# Shaping a nanobody against the mRNA interferase YafQ

## The starting design

The starting design is a 114-residue nanobody that sets all three of its binding loops, CDR1 to CDR3, against a largely helical face of the bacterial mRNA interferase YafQ.

Target sequence: MTSKKTAKDKRAVLPRSSDYTKEFLADWQRLSRSGRYDMGKLKQVMMLIIANDEPLGAEWVDHALSGNQWKNCRELHVGGNFLLIYRIEPLSKFEMVVFVRTGTHSELFK

Starting nanobody: DVQLQESGGGLVQAGGSLRLSCAASGSVSDFLEMGWWRQAPGKEREFVARIILGEVTQLADSVKGRFTISIDSAENTLALQMNRLKPEDTAVYYCFAIGSGSYWGQGTQVTVSS

Residues are numbered sequentially along each chain, without an antibody numbering scheme. All structures and outcomes here come from computer prediction, and none is measured.

From CDR1, L32 nestles against the target's aromatic Y20, F24 and W28, E33 hydrogen-bonds to Y20, and S29 makes a backbone hydrogen bond with target K43. From CDR2, I52, L53, E55 and V56 cover the helix bearing the target's M46, M47 and I50, while R50 and Q58 hydrogen-bond to target S18 and the R16 backbone, respectively. From CDR3, I98 rests on the target's Y20 and L25.

Each trial makes its swaps in the best design so far and is compared with it.

## Trial 1: D30E and L32F

In CDR1, D30 only grazes target W28, while L32 sits against the target's aromatic cluster. With both enlarged, computed binding goes down. F32 keeps the cluster and reaches target M46, but E30 finds no lasting partner. Either swap could be responsible.

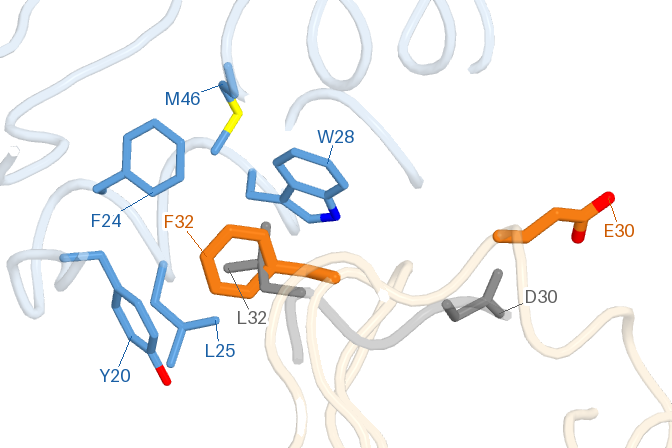
L32F and D30E near target Y20, F24, W28 and M46, with old side chains gray, new ones orange and target residues blue. Only one of the repeated predictions is pictured each time, with dashes for its possible hydrogen bonds; some don't hold up in repeat predictions, and the text doesn't count them.

## Trial 2: E33D, V56I and G99Y

Binder E33 bonds to target Y20, V56 touches target M47, and G99 in CDR3 hardly meets target L25. The variant is predicted to bind far more tightly, and all three swaps are carried forward.

D33 keeps its hold on Y20, I56 extends to target I50, and Y99 lies against target W28 and Q29. Binder D30 gains a backbone hydrogen bond with W28, although L53 loses target W28 and K43. The added nonpolar coverage probably helps, but no swap can be credited alone.

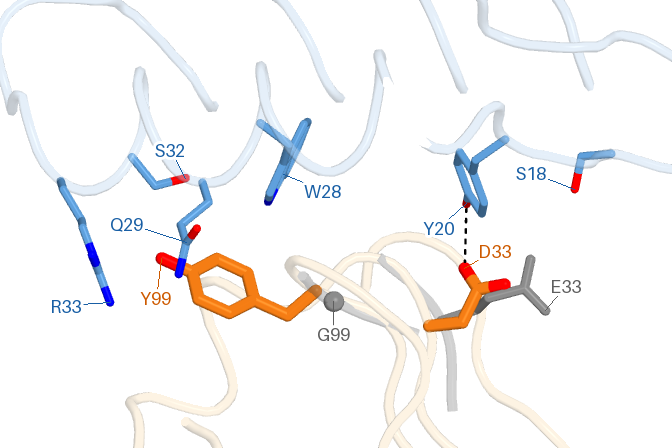
G99Y and E33D with target Y20, W28 and Q29.

## Trial 3: D33S, G54E and Y99F

D33 holds target Y20, G54 in CDR2 has no regular contact, and Y99 covers target W28 and Q29. This combination ranks much lower. E54 forms a salt bridge with target K43 and S33 still hydrogen-bonds to Y20, but binder F99 moves to target S32, and I56 and I98 lose target M47 and Y20, respectively. New charge pairing apparently cannot offset the lost packing.

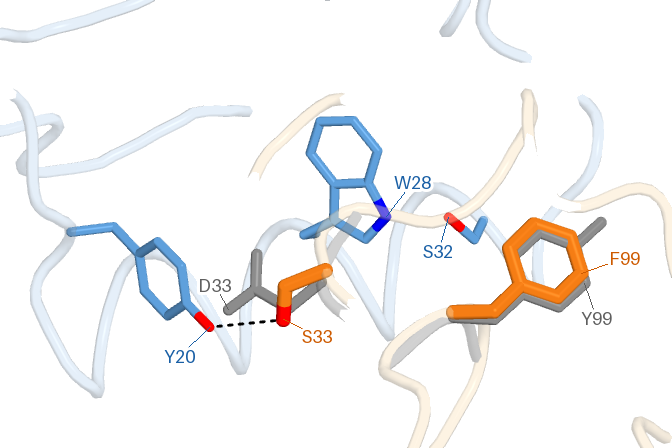
Y99F and D33S with target Y20, W28 and S32, the old binder overlaid on the new pose.

## Trial 4: I52Q, L53W and E55M

In CDR2, I52 skims target S18, Y20 and I50, L53 leans on M46 and M47, and E55 touches M47. Computed binding falls steeply. Yet Q52 hydrogen-bonds to S18 and Y20, W53 spreads from Y20 to I50, and M55 retains M47. Meanwhile, binder I98 and S100 lose target Y20 and Q29, respectively, so a bulkier CDR2 may come at CDR3's expense.

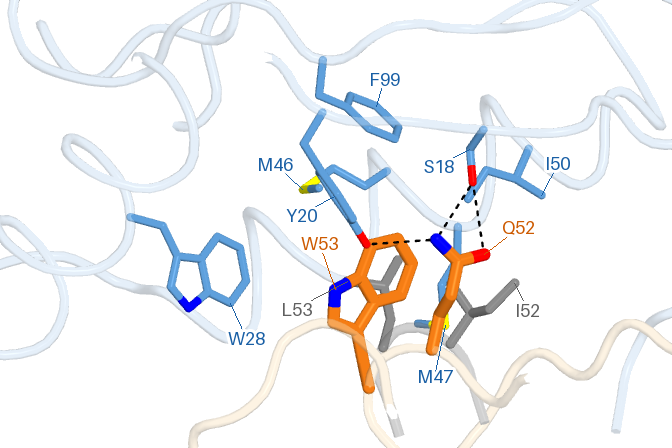
L53W and I52Q with target S18, Y20, W28, M46, M47 and I50.

## Trial 5: D33E, L53I and Y99Q

The outgoing residues engage the target at Y20 (D33), the methionine pair (L53), and W28 and Q29 (Y99). Replacing them is computed to be strongly unfavorable. E33 and I53 keep their partners and add target S18 and K43, respectively, whereas Q99 only brushes target L25 and Q29. The missing ring is the likeliest cause.

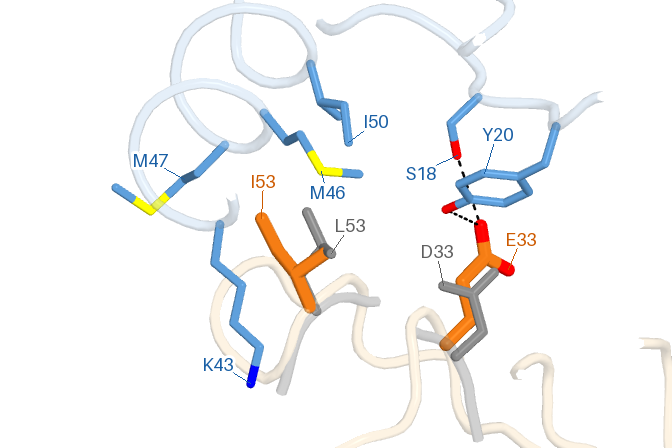
L53I and D33E with target S18, Y20, K43, M46 and M47.

## Trial 6: D33S, Y99I and S100A

Here D33's bond to target Y20 is altered along with the CDR3 pair Y99 and S100, which both touch target Q29. The design ranks far lower. It cannot be placed reliably on the target, so no contacts are available to explain the drop.

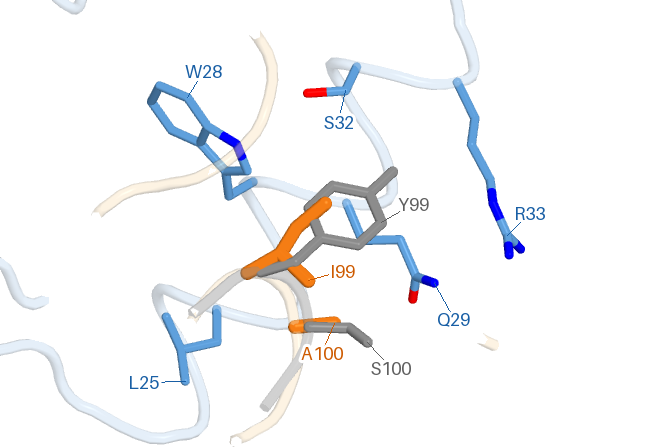
Y99I and S100A near target W28 and Q29, overlaid on the earlier design's pose.

## Trial 7: Q58S and S102R

At this stage, neither Q58 in CDR2 nor S102 in CDR3 touches the target consistently. Computed binding goes up, and both swaps are kept. S58 remains free, but R102 forms a salt bridge with target D19 and hydrogen-bonds to the Y20 backbone. Arginine's long, positive side chain suits this acidic strand and probably supplies the gain.

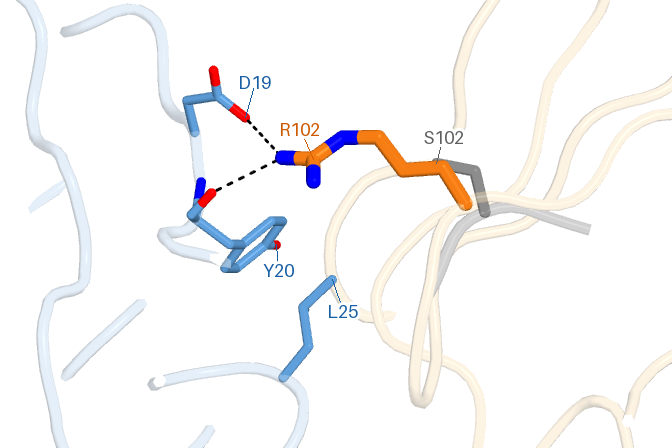
S102R with target D19, Y20 and L25.

## Trial 8: R50L, I98Y and S100W

Binder R50 now just grazes target S18 and Y20, I98 rests on Y20 and L25, and S100 meets Q29. Much weaker binding is predicted for the variant. L50 is disengaged, Y98 hydrogen-bonds to target D19 but leaves L25, and W100 stays on Q29. The backbone bonds of binder S29 and D30 disappear, as does Y99's contact with target W28, suggesting that the larger rings unseat neighbouring contacts.

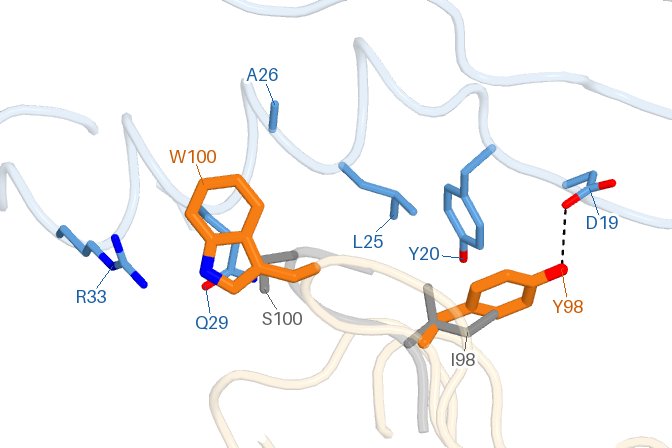
I98Y and S100W with target D19, Y20, L25 and Q29.

## Trial 9: R102W

R102 ties CDR3 to target D19 and the Y20 backbone. This lone swap is computed to be highly unfavorable, leaving no dependable pose. Tryptophan cannot form the salt bridge, and its rigid bulk may also be hard to accommodate.

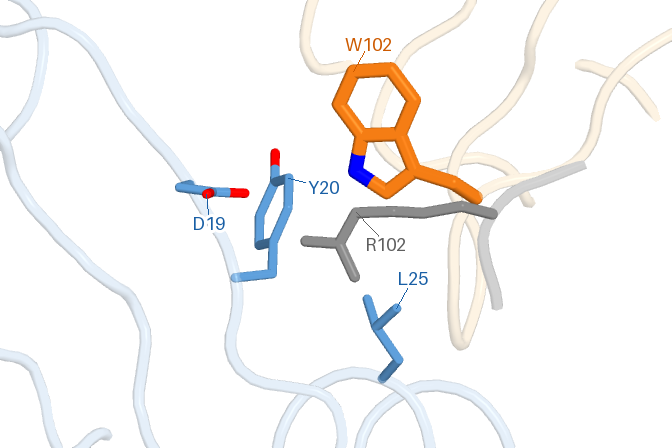
R102W near target D19 and Y20, overlaid on the earlier design's pose.

## Trial 10: D33N

D33 both hydrogen-bonds to and lies against target Y20. With asparagine, computed binding is essentially unchanged, and the swap is not kept. N33 makes the same contacts, so a negative charge seems unnecessary here.

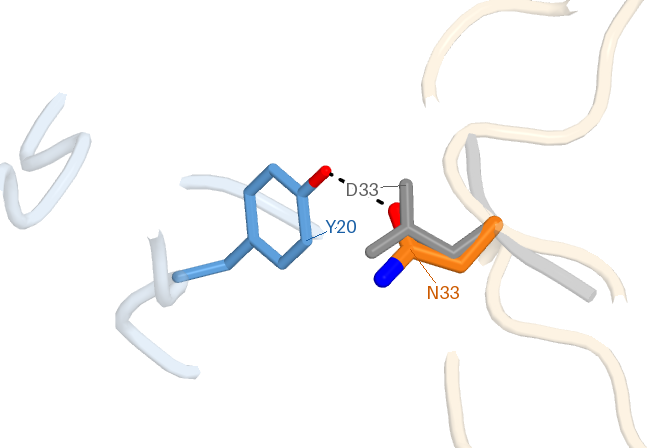
D33N beside target Y20.

## Trial 11: R50L, L53M and R102I

R50 lightly touches target S18 and Y20, L53 covers the target's methionines, and R102 pairs with target D19. The trio ranks far lower. The nanobody shifts, L50 and I102 find no stable partners, and M53 merely skims target Y20 and M46. Losing the salt bridge plausibly contributes, alongside the looser packing.

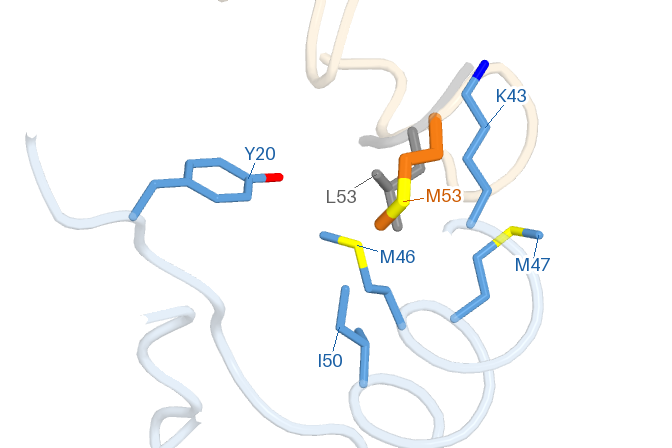
L53M with target Y20, M46 and M47.

## Trial 12: L32F, D33A and Y99A

L32, D33 and Y99 together surround the target's Y20, F24 and W28. Computed binding drops sharply, and no trustworthy pose emerges. The alanines remove a hydrogen-bonding group and a ring, but their effects cannot be separated from that of F32.

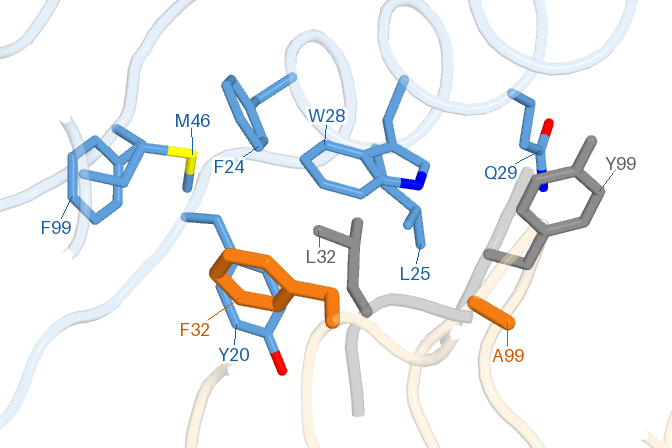
L32F and Y99A near target Y20, F24, W28 and Q29.

## Trial 13: D30P, L32F and R50Y

D30 makes a backbone bond with target W28, L32 occupies the aromatic cluster, and R50 lies loosely by target S18 and Y20. This design is predicted to bind far more weakly. It adopts a different pose, with P30 and F32 disengaged and Y50 against target P15. Proline restricts the backbone and lacks an amide hydrogen, which may disturb CDR1.

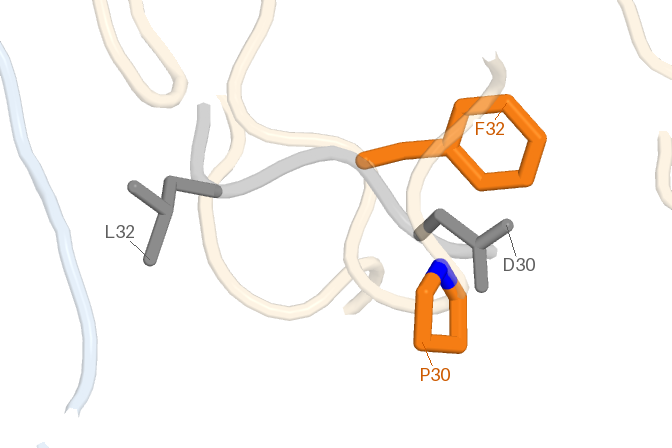
L32F and D30P, the old binder overlaid on the new pose, with no target residue close enough to draw.

## Trial 14: D30E and Y99N

Both D30 and Y99 contact target W28. The pair of swaps ranks lower. E30 loses the backbone bond, N99 only grazes target L25, and binder S29 lets go of target K43. A small amide seems a poor substitute for the ring, though D30E may share the blame.

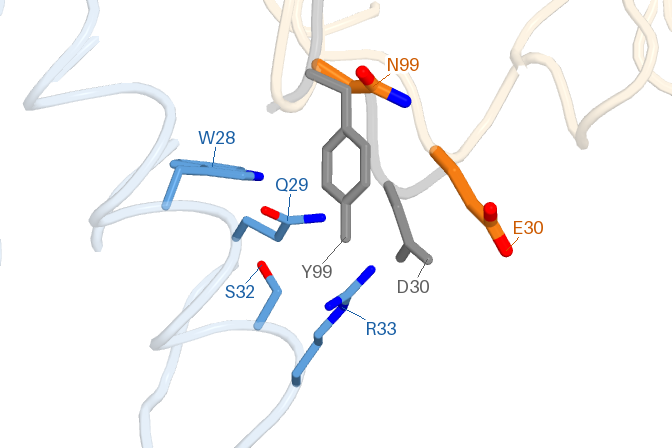
Y99N and D30E near target W28 and Q29.

## Trial 15: D33E and G54S

D33 is bonded to target Y20, while G54 has no settled partner. The variant ranks about level and is set aside. E33 scarcely touches Y20, S54 stays free, and binder L53 regains target W28. Either the bond at position 33 is dispensable or the regained packing compensates.

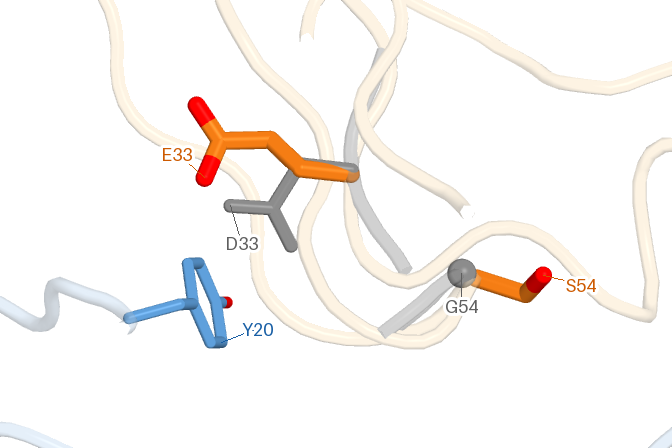
D33E and G54S with target Y20.

## Trial 16: R50K

R50 makes only glancing contact with target S18 and Y20. The swap is computed to be favorable and is carried forward. K50 barely reaches S18, so the contacts do not explain the gain. Lysine may simply fit more easily while preserving the positive charge.

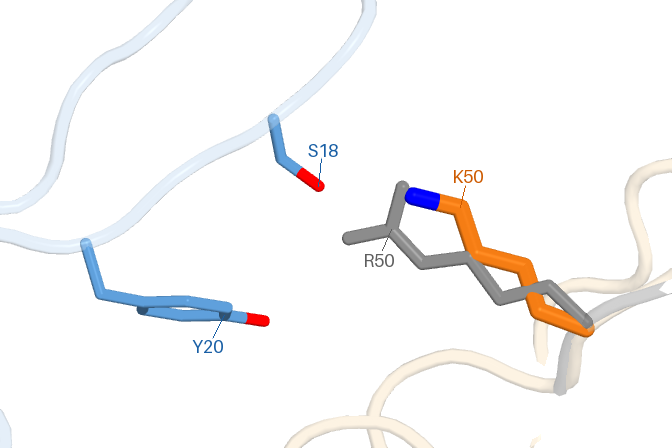
R50K with target S18 and Y20.

## Trial 17: D33S and I56P

D33 bonds to target Y20, and I56 spans target M47 and I50. Computed binding goes down markedly. In a shifted pose, S33 touches Y20 without a hydrogen bond, and P56 trades M47 for target S17. Binder D30 and K50 gain salt bridges with target K43 and D19, respectively, but E55 leaves M47 and I98 leaves Y20. Again, charge pairs seem not to replace packing.

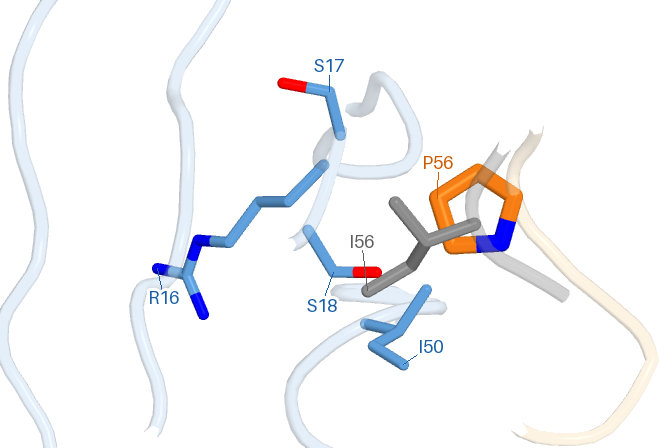
I56P with target S17, S18 and I50, the old binder overlaid on the new pose.

## Trial 18: L32Y

L32 fits against target Y20, F24 and W28. With tyrosine there, the nanobody is predicted to bind much more weakly. Y32 touches target L25 and W28 but loses Y20 and F24. The backbone bonds of binder S29 and D30 vanish, along with Y99's hold on W28. The larger, polar ring probably fits this site poorly.

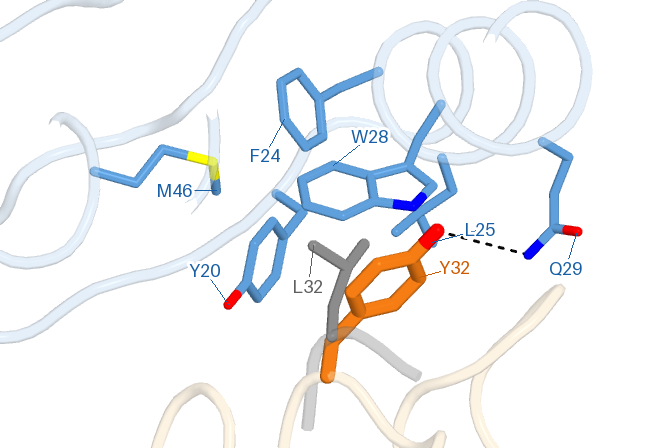
L32Y with target Y20, F24, L25 and W28.

## The resulting design and what YafQ wants

The best design overall comes from trial 16 and carries E33D, R50K, V56I, Q58S, G99Y and S102R. It ranks far higher than the start, with a confidently predicted interface.

Final nanobody: DVQLQESGGGLVQAGGSLRLSCAASGSVSDFLDMGWWRQAPGKEREFVAKIILGEITSLADSVKGRFTISIDSAENTLALQMNRLKPEDTAVYYCFAIYSGRYWGQGTQVTVSS

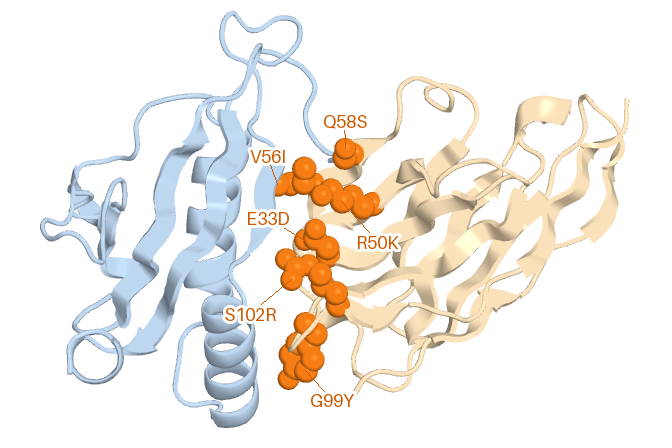
The final complex, with the target pale blue, the binder pale orange and side chains that differ from the start as orange spheres.

The predictions favor close packing around the target's Y20, F24 and W28. In the binder, that means leucine at 32, isoleucine at 98 and tyrosine at 99, although the last two are never tested alone. The target's M46, M47 and I50 suit medium-sized aliphatic side chains, here binder L53 and I56. At the edge, arginine at binder position 102 answers target D19, and lysine is preferred to arginine at 50. Position 33 accepts aspartate, asparagine or glutamate beside target Y20.

The predictions disfavor tyrosine at binder position 32 and tryptophan at 102. With less certainty, since these swaps come in groups, they also argue against phenylalanine at 32, serine at 33, prolines at 30 or 56, large rings at 53, 98 or 100, and replacing Y99. New contacts appear to be worth little when they cost the existing packing or CDR1's backbone bonds with target W28 and K43.